The target is a pyrin domain-containing protein from Percomorphaceae.

Target sequence: MTTFTEVLLQTLEDLGDDDFKKFKWYLWQKGALDGFPEIGKSRLENADRLDTVDQMVQTYGTNTVKVTRIVLVKINQNNLPNPSESDLHRALHHRGRDWRGQ

Starting binder sequence: SAADAAADAGESPEERERRRRIRLELAIILLELLEKRARSPDQVRELERAYEKFRRRFADDPEMVEILRRRKGEAMAEARRRLAEIEAAQ

The predicted pose of the binder on its target:
């Protein structure tokens, strides 16, 4: 029987080390996973990619792909040009107008 | 499904199709991550290499190869357009 464990392992191996660290970080953040439970930091902090997939399968079962997608999307949202590289935050601060509610 | 049973001992046809779909879905999500991240010539090259990597990984599945081919065309055009805008603003 082939499980999605091998597919998920390939996915995590396709991530660079920095993105993999972020992946684990989101897995242990309370409230980050659209209602799915976090995995305890002690179970993940020294986990390699294989260990991490095993923890996810154990915790999320048939929802493991769904959680993987959630975390990858979160990583992508936080890897867009950060506010310090974008002048948008500086410009908004300088002129004192923030067009959030309008 | 006797023909499927002879060829795919150890997996039902439904399990094989589910695994195939999951592999493609995860590949597309990773490609989307790289597409949205691409802000430099090196990152655009990284995106192109990722598409080629997945094309090779799925080479035995013509339907998946075609899906990746179509996505590559659109994704590379958008990534190059965005890079040009960024470089023009610098």
């Amino acid at each position: 029987m082939t499980t999605f464990t091998e597919v998920l392992l390939q996915t995590l191996e396709d991530l660079g080390d920095d993105d993999f660290k972020k992946f684990k970080w989101y897995l242990w953040q309370k409230g980050a996973l659209d209602g799915f439970p976090e995995i305890g930091k002690s179970r993940l902090e020294n986990a390699d990619r294989l260990d991490t997939v095993d923890q996810m399968v154990q915790t999320y079962g048939t929802n493991t792909v769904k959680v993987t997608r959630i975390v990858l999307v979160k990583i992508n949202q936080n890897n867009l040009p950060n506010p310090s590289e974008s002048d948008l935050h500086r410009a908004l601060h300088h002129r004192g107008r923030d067009w959030r509610g309008q | 499904s006797a023909a499927d049973a002879a060829a795919d001992a150890g997996e039902s046809p439904e399990e094989r199709e589910r695994r195939r779909r999951i592999r493609l879905e995860l590949a597309i999500i990773l490609l989307e991550l790289l597409e949205k991240r691409a802000r430099s010539p090196d990152q655009v090259r990284e995106l192109e290499r990722a598409y080629e990597k997945f094309r090779r990984r799925f080479a035995d599945d013509p339907e998946m190869v075609e899906i990746l081919r179509r996505r590559k065309g659109e994704a590379m055009a958008e990534a190059r357009r965005r890079l040009a805008e960024i470089e023009a603003a610098q």

Every structure and outcome here is a computed prediction, and none is a laboratory measurement.

## Step 1: E25R and K36Y

On the binder's second helix, E25 grazes target V65 and K36 rests against target N76. What happens when E25R reverses a charge and K36Y adds an aromatic ring?

Result: The pair is predicted to impair binding severely, so the starting design remains the reference, the best design so far. The variant has no reliable placement on the target, and the effects of the two mutations cannot be separated.

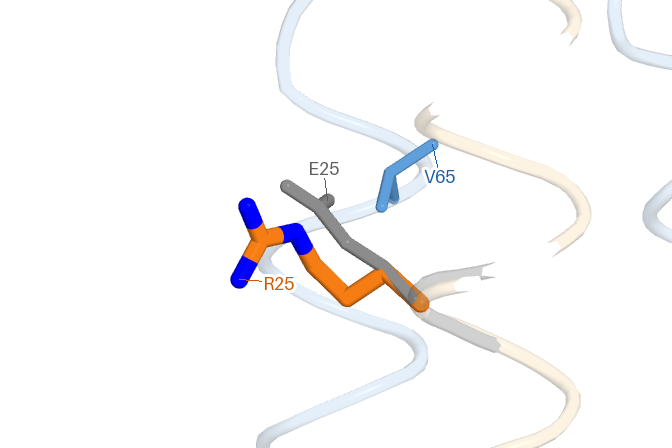
E25R near target V65, with the variant laid onto the reference pose, the old side chain in gray, the new one in orange and the target residue in blue. Dashes in these pictures mark polar contacts in a single prediction; the description keeps to bonds found in a majority of the models.

## Step 2: G10W

Binder G10, in the first helix, makes no lasting contact with the target. Does G10W, a swap from the smallest residue to the largest, matter here?

Result: G10W is predicted to improve binding and joins the reference. The tryptophan makes no lasting target contact either, while binder R37 now lies near the similarly charged target K22. These contacts do not explain the gain, though replacing a flexible glycine may steady the helix.

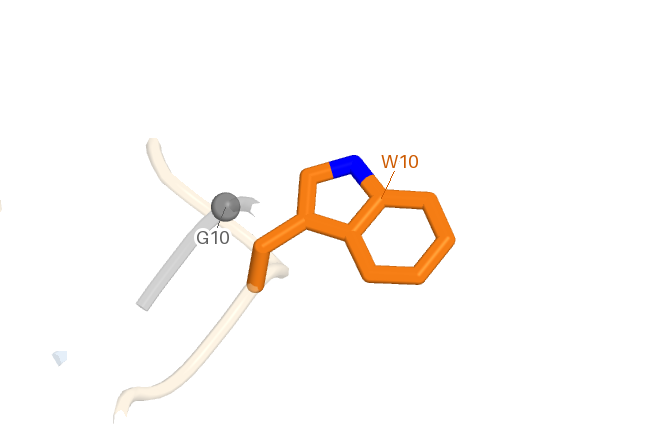
G10W, with no target residue close enough to be drawn.

## Step 3: E11D and K36T

Binder E11, in a loop, brushes target T3, and binder K36 lies against target N76. What comes of shortening both with E11D and K36T?

Result: Predicted binding is about the same, and the reference stands. The pose shifts, binder D11 has no stable partner, and binder T36 forms a hydrogen bond with target N76. A small polar residue seems an adequate substitute at position 36.

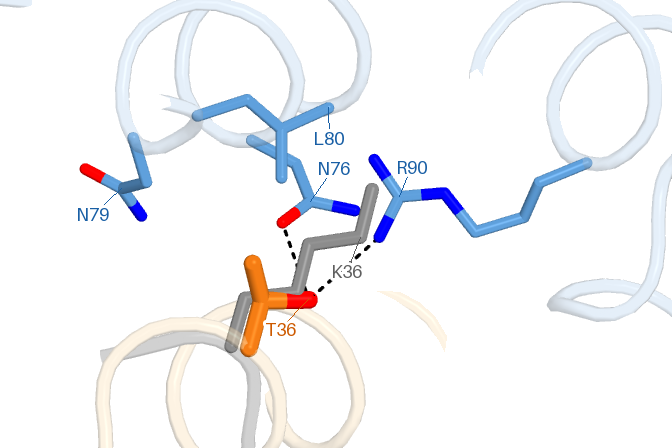
K36T with target N76, N79, L80 and R90, the old binder laid onto the new pose.

## Step 4: K53E

K53, on the binder's third helix, forms a salt bridge with target D14. How does the charge reversal K53E fare?

Result: It is predicted to impair binding, so K53 stays. The salt bridge disappears, binder F54 loses its contact with D14, and binder R37 is no longer near target K22. The likely cause is that a glutamate facing an aspartate turns attraction into repulsion.

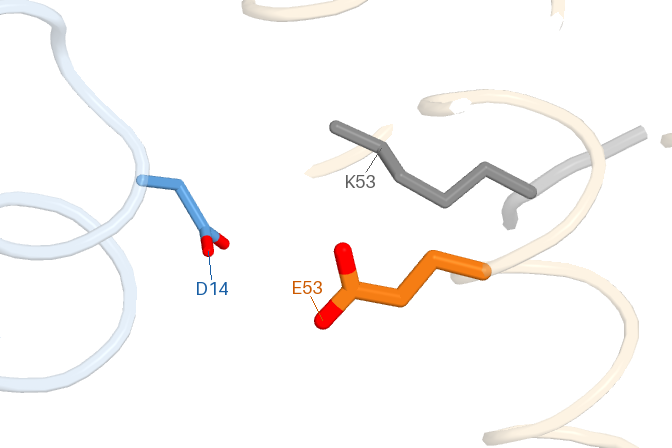
K53E beside target D14.

## Step 5: L33G

Binder L33, on the second helix, sits against target I75, N76 and N79. What follows when L33G removes its side chain?

Result: The mutation is predicted to improve binding and is carried forward. G33 only skims target N76, but binder I29 gains a backbone hydrogen bond to that residue, and binder R37 is no longer close to the positive target K22. Removing bulk may let the helix settle closer to the target's asparagines, outweighing the lost packing.

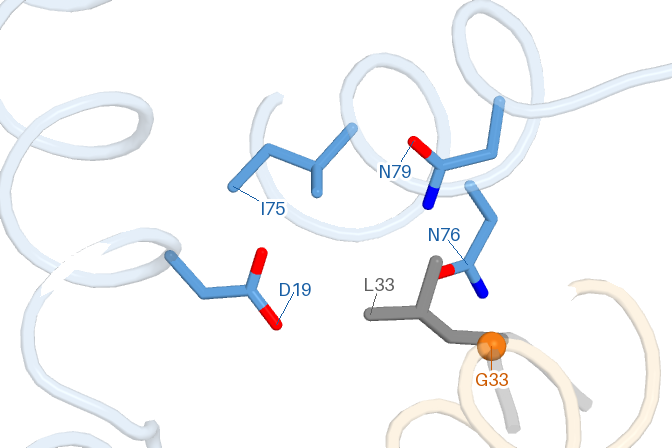
L33G with target D19, I75, N76 and N79.

## Step 6: K36R

In the new reference, binder K36 leans on target L80. K36R keeps the positive charge but spreads it over a broader group. Does that make a difference?

Result: Little changes in predicted binding, and K36 is retained. Arginine leans on L80 too, suggesting that either long side chain can do this job.

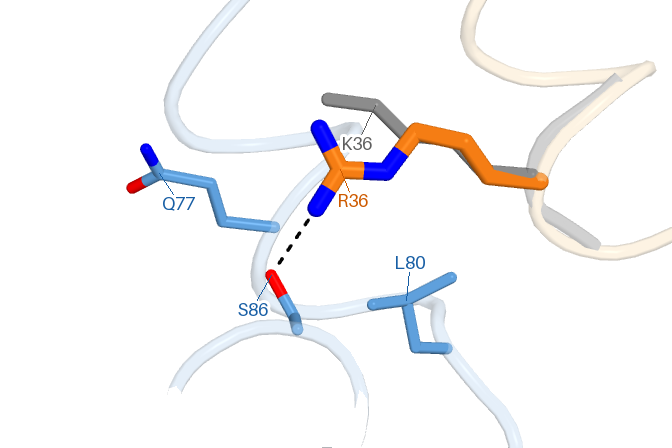
K36R with target Q77, L80 and S86, the old binder laid onto the new pose.

## Step 7: F54H

Binder F54, on the third helix, lies against target D14. What does the smaller, more polar ring of F54H do?

Result: It leaves predicted binding essentially unchanged and is not adopted. H54 makes only faint contact with D14, while binder L30 picks up a contact with target T11. Close packing by the phenylalanine appears dispensable.

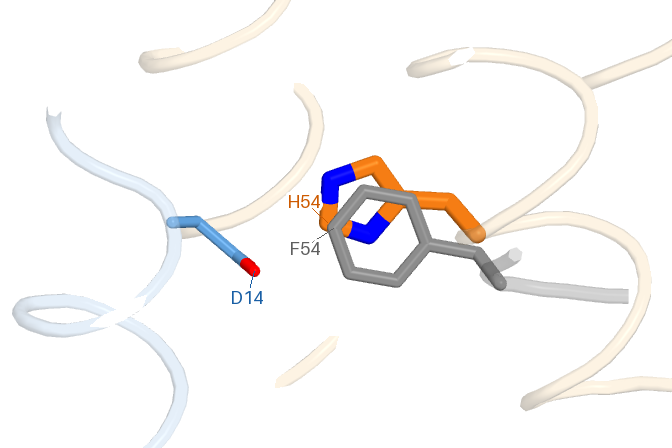
F54H beside target D14.

## Step 8: E25F and I29V

Binder E25 now lies along target R69 and forms a salt bridge with it. One helical turn away, binder I29 contacts target L72 and has a backbone hydrogen bond to target N76. How do E25F and I29V perform together?

Result: They are predicted to impair binding greatly, and both are dropped. The pose shifts, and F25 still touches R69 but cannot form the salt bridge. V29 keeps both of the isoleucine's interactions. Losing the charge pair is a plausible cause, consistent with step 1, although the smaller valine may contribute.

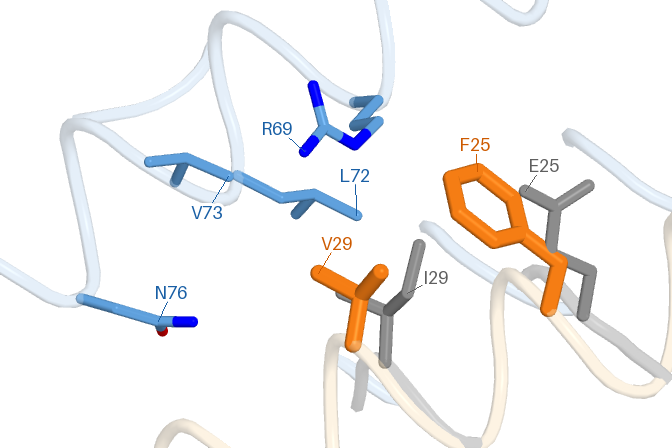
I29V and E25F with target R69, L72, V73 and N76.

## Step 9: I22K and R37I

On the binder's second helix, I22 contacts target V65 and R37 forms a salt bridge with target D19. What if I22K adds a charge at one site while R37I removes it from the other?

Result: This combination is predicted to impair binding sharply, and the reference is kept. No dependable pose emerges. A lysine would probably be costly to bury against a hydrophobic surface, but its effect cannot be told apart from that of R37I.

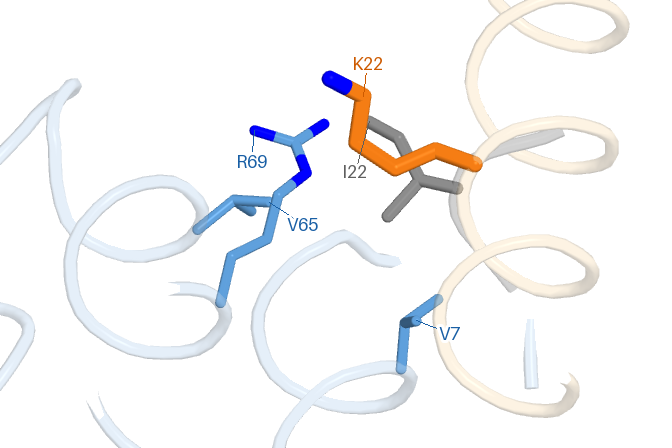
I22K with target V7, V65 and R69, the variant laid onto the reference pose.

## Step 10: E11L and L30R

The binder's loop residue E11 currently has no stable target partner, while L30, on its second helix, nestles against target D14, L15 and L72. What is the effect of E11L with L30R?

Result: Together they are predicted to improve binding, and both enter the reference. R30 keeps the contact with L15, hydrogen-bonds to the backbone of D14 and forms a salt bridge with target D19. Binder L11 just brushes target T2.

Arginine seems well suited to this mixed surface, since its hydrocarbon stem can lie on a leucine while its charged tip reaches oxygen atoms. The mutations are not tested separately, however, so the gain belongs to the pair.

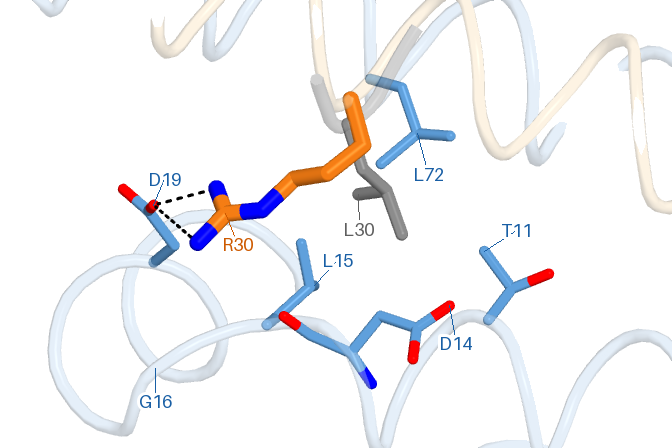
L30R with target T11, D14, L15, G16, D19 and L72.

## Step 11: S12P

Binder S12 sits in the loop between the first two helices, without a persistent target contact. Does restricting its backbone with S12P change anything?

Result: Predicted binding holds level, and S12 stays. The proline also finds no partner, and binder R19 loses its contact with target V7. The loop appears to tolerate the stiffer residue without benefiting from it.

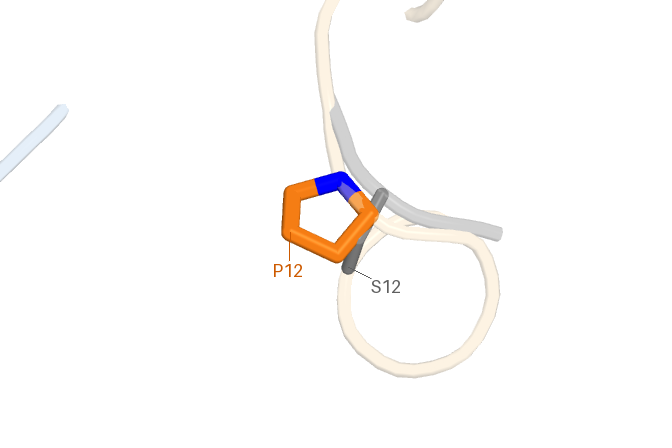
S12P, with no target residue near enough to be shown.

## Step 12: R37A and R57Q

Binder R37 forms a salt bridge with target D19 and touches target N79. Binder R57, on the third helix, forms another with target D14 and touches target Q10. What happens when R37A and R57Q remove both charges?

Result: There is no clear change in predicted binding, so the reference keeps its arginines. In a shifted pose, A37 still meets N79 and Q57 grazes Q10 and D14. Both salt bridges vanish, as do binder R30's hydrogen bond to D14 and binder R19's contact with target V7.

Binder L26 gains contacts with target T68 and L72, which may compensate. The two bridges may also be redundant, since the reference pairs the same acids with binder R30 and K53.

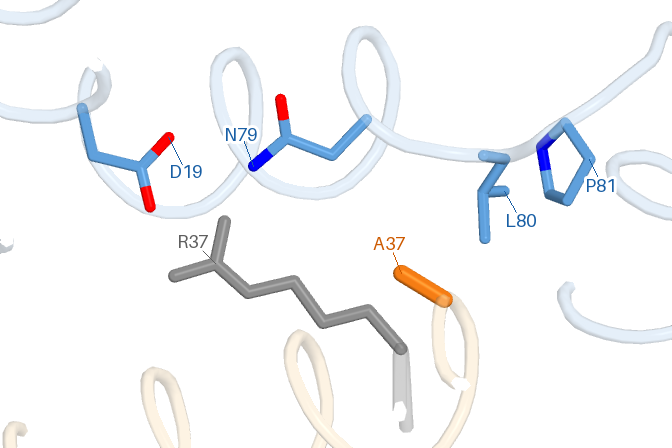
R37A with target D19, N79, L80 and P81.

## Step 13: D4E

Binder D4, in the first helix, lies near target E6, which is also negative. What does lengthening it with D4E do?

Result: The mutation is predicted to be neutral for binding and is left out. E4 no longer sits near E6 and makes no lasting contact, which suggests that the original repulsion costs little.

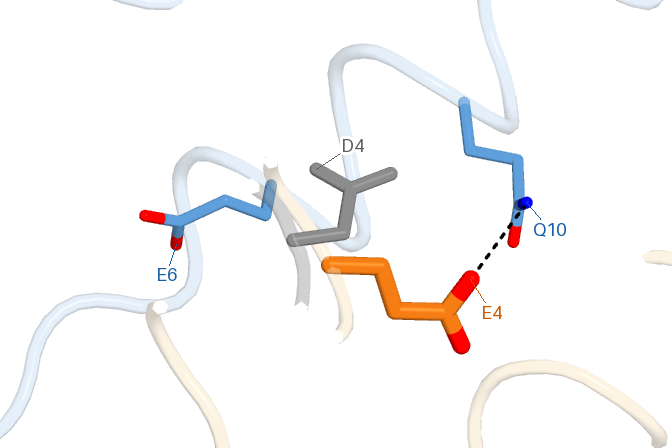
D4E with target E6 and Q10.

## Step 14: K36M and R37L

Binder K36 rests on target L80, and its neighbor R37 pairs with target D19 and touches target N79. How does the design respond when K36M and R37L make both hydrophobic?

Result: The pair is predicted to impair binding by a wide margin, and neither mutation is kept. The pose shifts, with M36 on target N76 and A91, L37 on target L15, and binder E25 and I28 on target W99. Binder R19 and R30 lose their hydrogen bonds to the target backbone, and binder L26 leaves target T11.

Step 12 tolerates losing the charge of R37, so that alone is an unlikely explanation. The hydrophobic pair may instead draw the helix into a less favorable position.

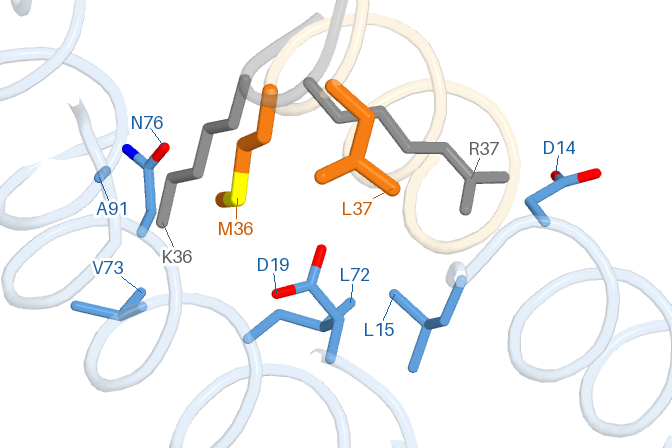
K36M and R37L with target residues including L15, D19, N76 and A91, the old binder laid onto the new pose.

## Step 15: I22Y and G33N

Binder I22 fits against target F4 and V65, while binder G33 lightly touches target N76. What comes of enlarging both through I22Y and G33N?

Result: Binding is predicted to be badly impaired, and the reference holds. The variant cannot be placed with confidence. Tyrosine may crowd the hydrophobic patch, or asparagine may hinder the helix's approach to N76, but neither idea is tested alone.

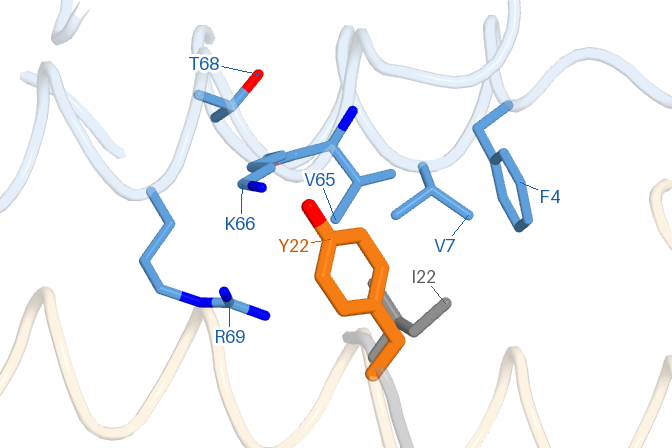
I22Y with target residues including F4, V7 and V65, the variant laid onto the reference pose.

## Step 16: R18A and I29F

Binder R18, early in the second helix, lies on target F4. Binder I29 contacts target R69 and L72 and has its backbone hydrogen bond to target N76. What if R18A trims the first and I29F expands the second?

Result: These mutations are predicted to impair binding heavily and are discarded. No trustworthy pose is available to inspect. A rigid ring may be too large at position 29, and alanine may leave F4 less covered; either or both could matter.

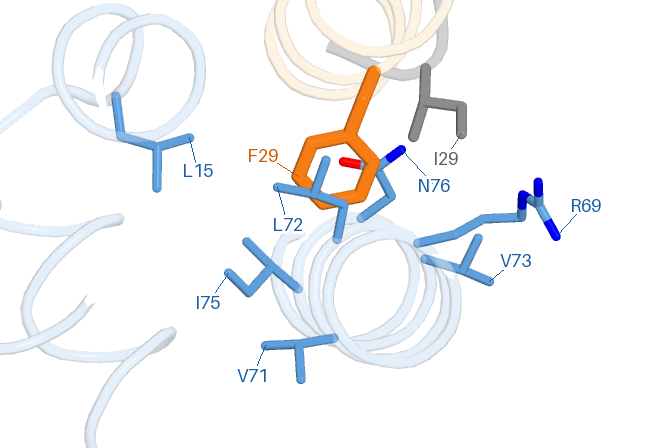
I29F with target residues including R69, L72 and N76, the variant laid onto the reference pose.

## Step 17: R57Y

Binder R57 touches target Q10 and forms a salt bridge with target D14. How does the uncharged aromatic side chain of R57Y compare?

Result: The two are about even in predicted binding, so R57 remains. The pose shifts, and Y57 rests on Q10 and hydrogen-bonds to it. Binder R23 gains packing with Q10 and a salt bridge to D14, binder L26 meets target R69, and binder R19 leaves target V7. R23 may be standing in for the lost charge.

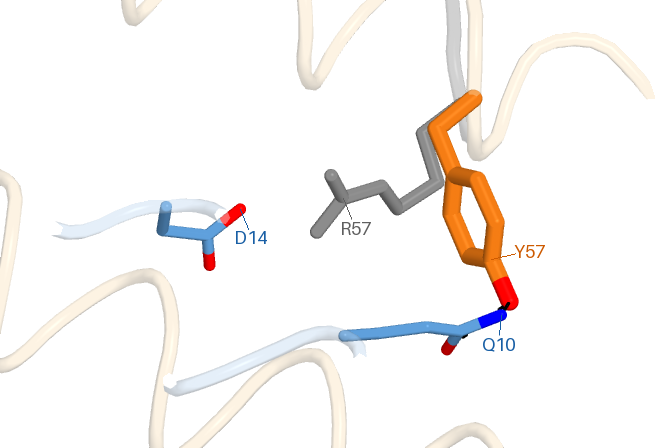
R57Y with target Q10 and D14.

## What this target wants

The best design is the reference set in step 10. It carries G10W, E11L, L30R and L33G, has a confidently modelled interface, and is predicted to bind far better than the start.

Final binder sequence: SAADAAADAWLSPEERERRRRIRLELAIIRLEGLEKRARSPDQVRELERAYEKFRRRFADDPEMVEILRRRKGEAMAEARRRLAEIEAAQ

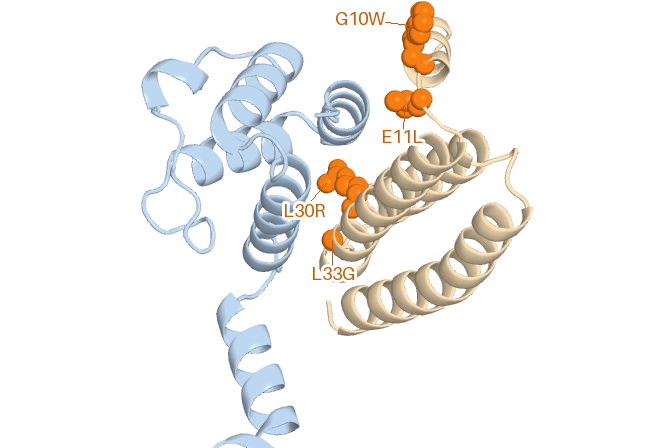
The whole final complex, with the target in pale blue, the binder in pale orange and the side chains that differ from the start as orange spheres.

The predictions favor an interface carried by the binder's second helix. It places medium-sized aliphatic residues at position 22, against target F4 and V65, and at position 29, against target R69 and L72, with an acid at 25 to pair with R69. These preferences are inferred from paired mutations. Glycine at 33 is favored over leucine on its own, apparently because it leaves room near target N76.

The target's acidic D14 and D19 call for positive partners. Lysine at binder position 53 is favored over glutamate, and arginine at 30, introduced along with leucine at 11, reaches both target residues. Binder positions 54 and 57 are more forgiving, and tryptophan at 10 helps predicted binding for reasons the contacts do not reveal.

The changes to avoid are an acid at binder position 53 and, with the caution due to paired mutations, loss of the acid at 25, a charge or ring at 22, and a change of size at 29. Large hydrophobic residues at 36 and 37 appear only in variants predicted to bind far worse, so the predictions favor keeping those positions polar or small.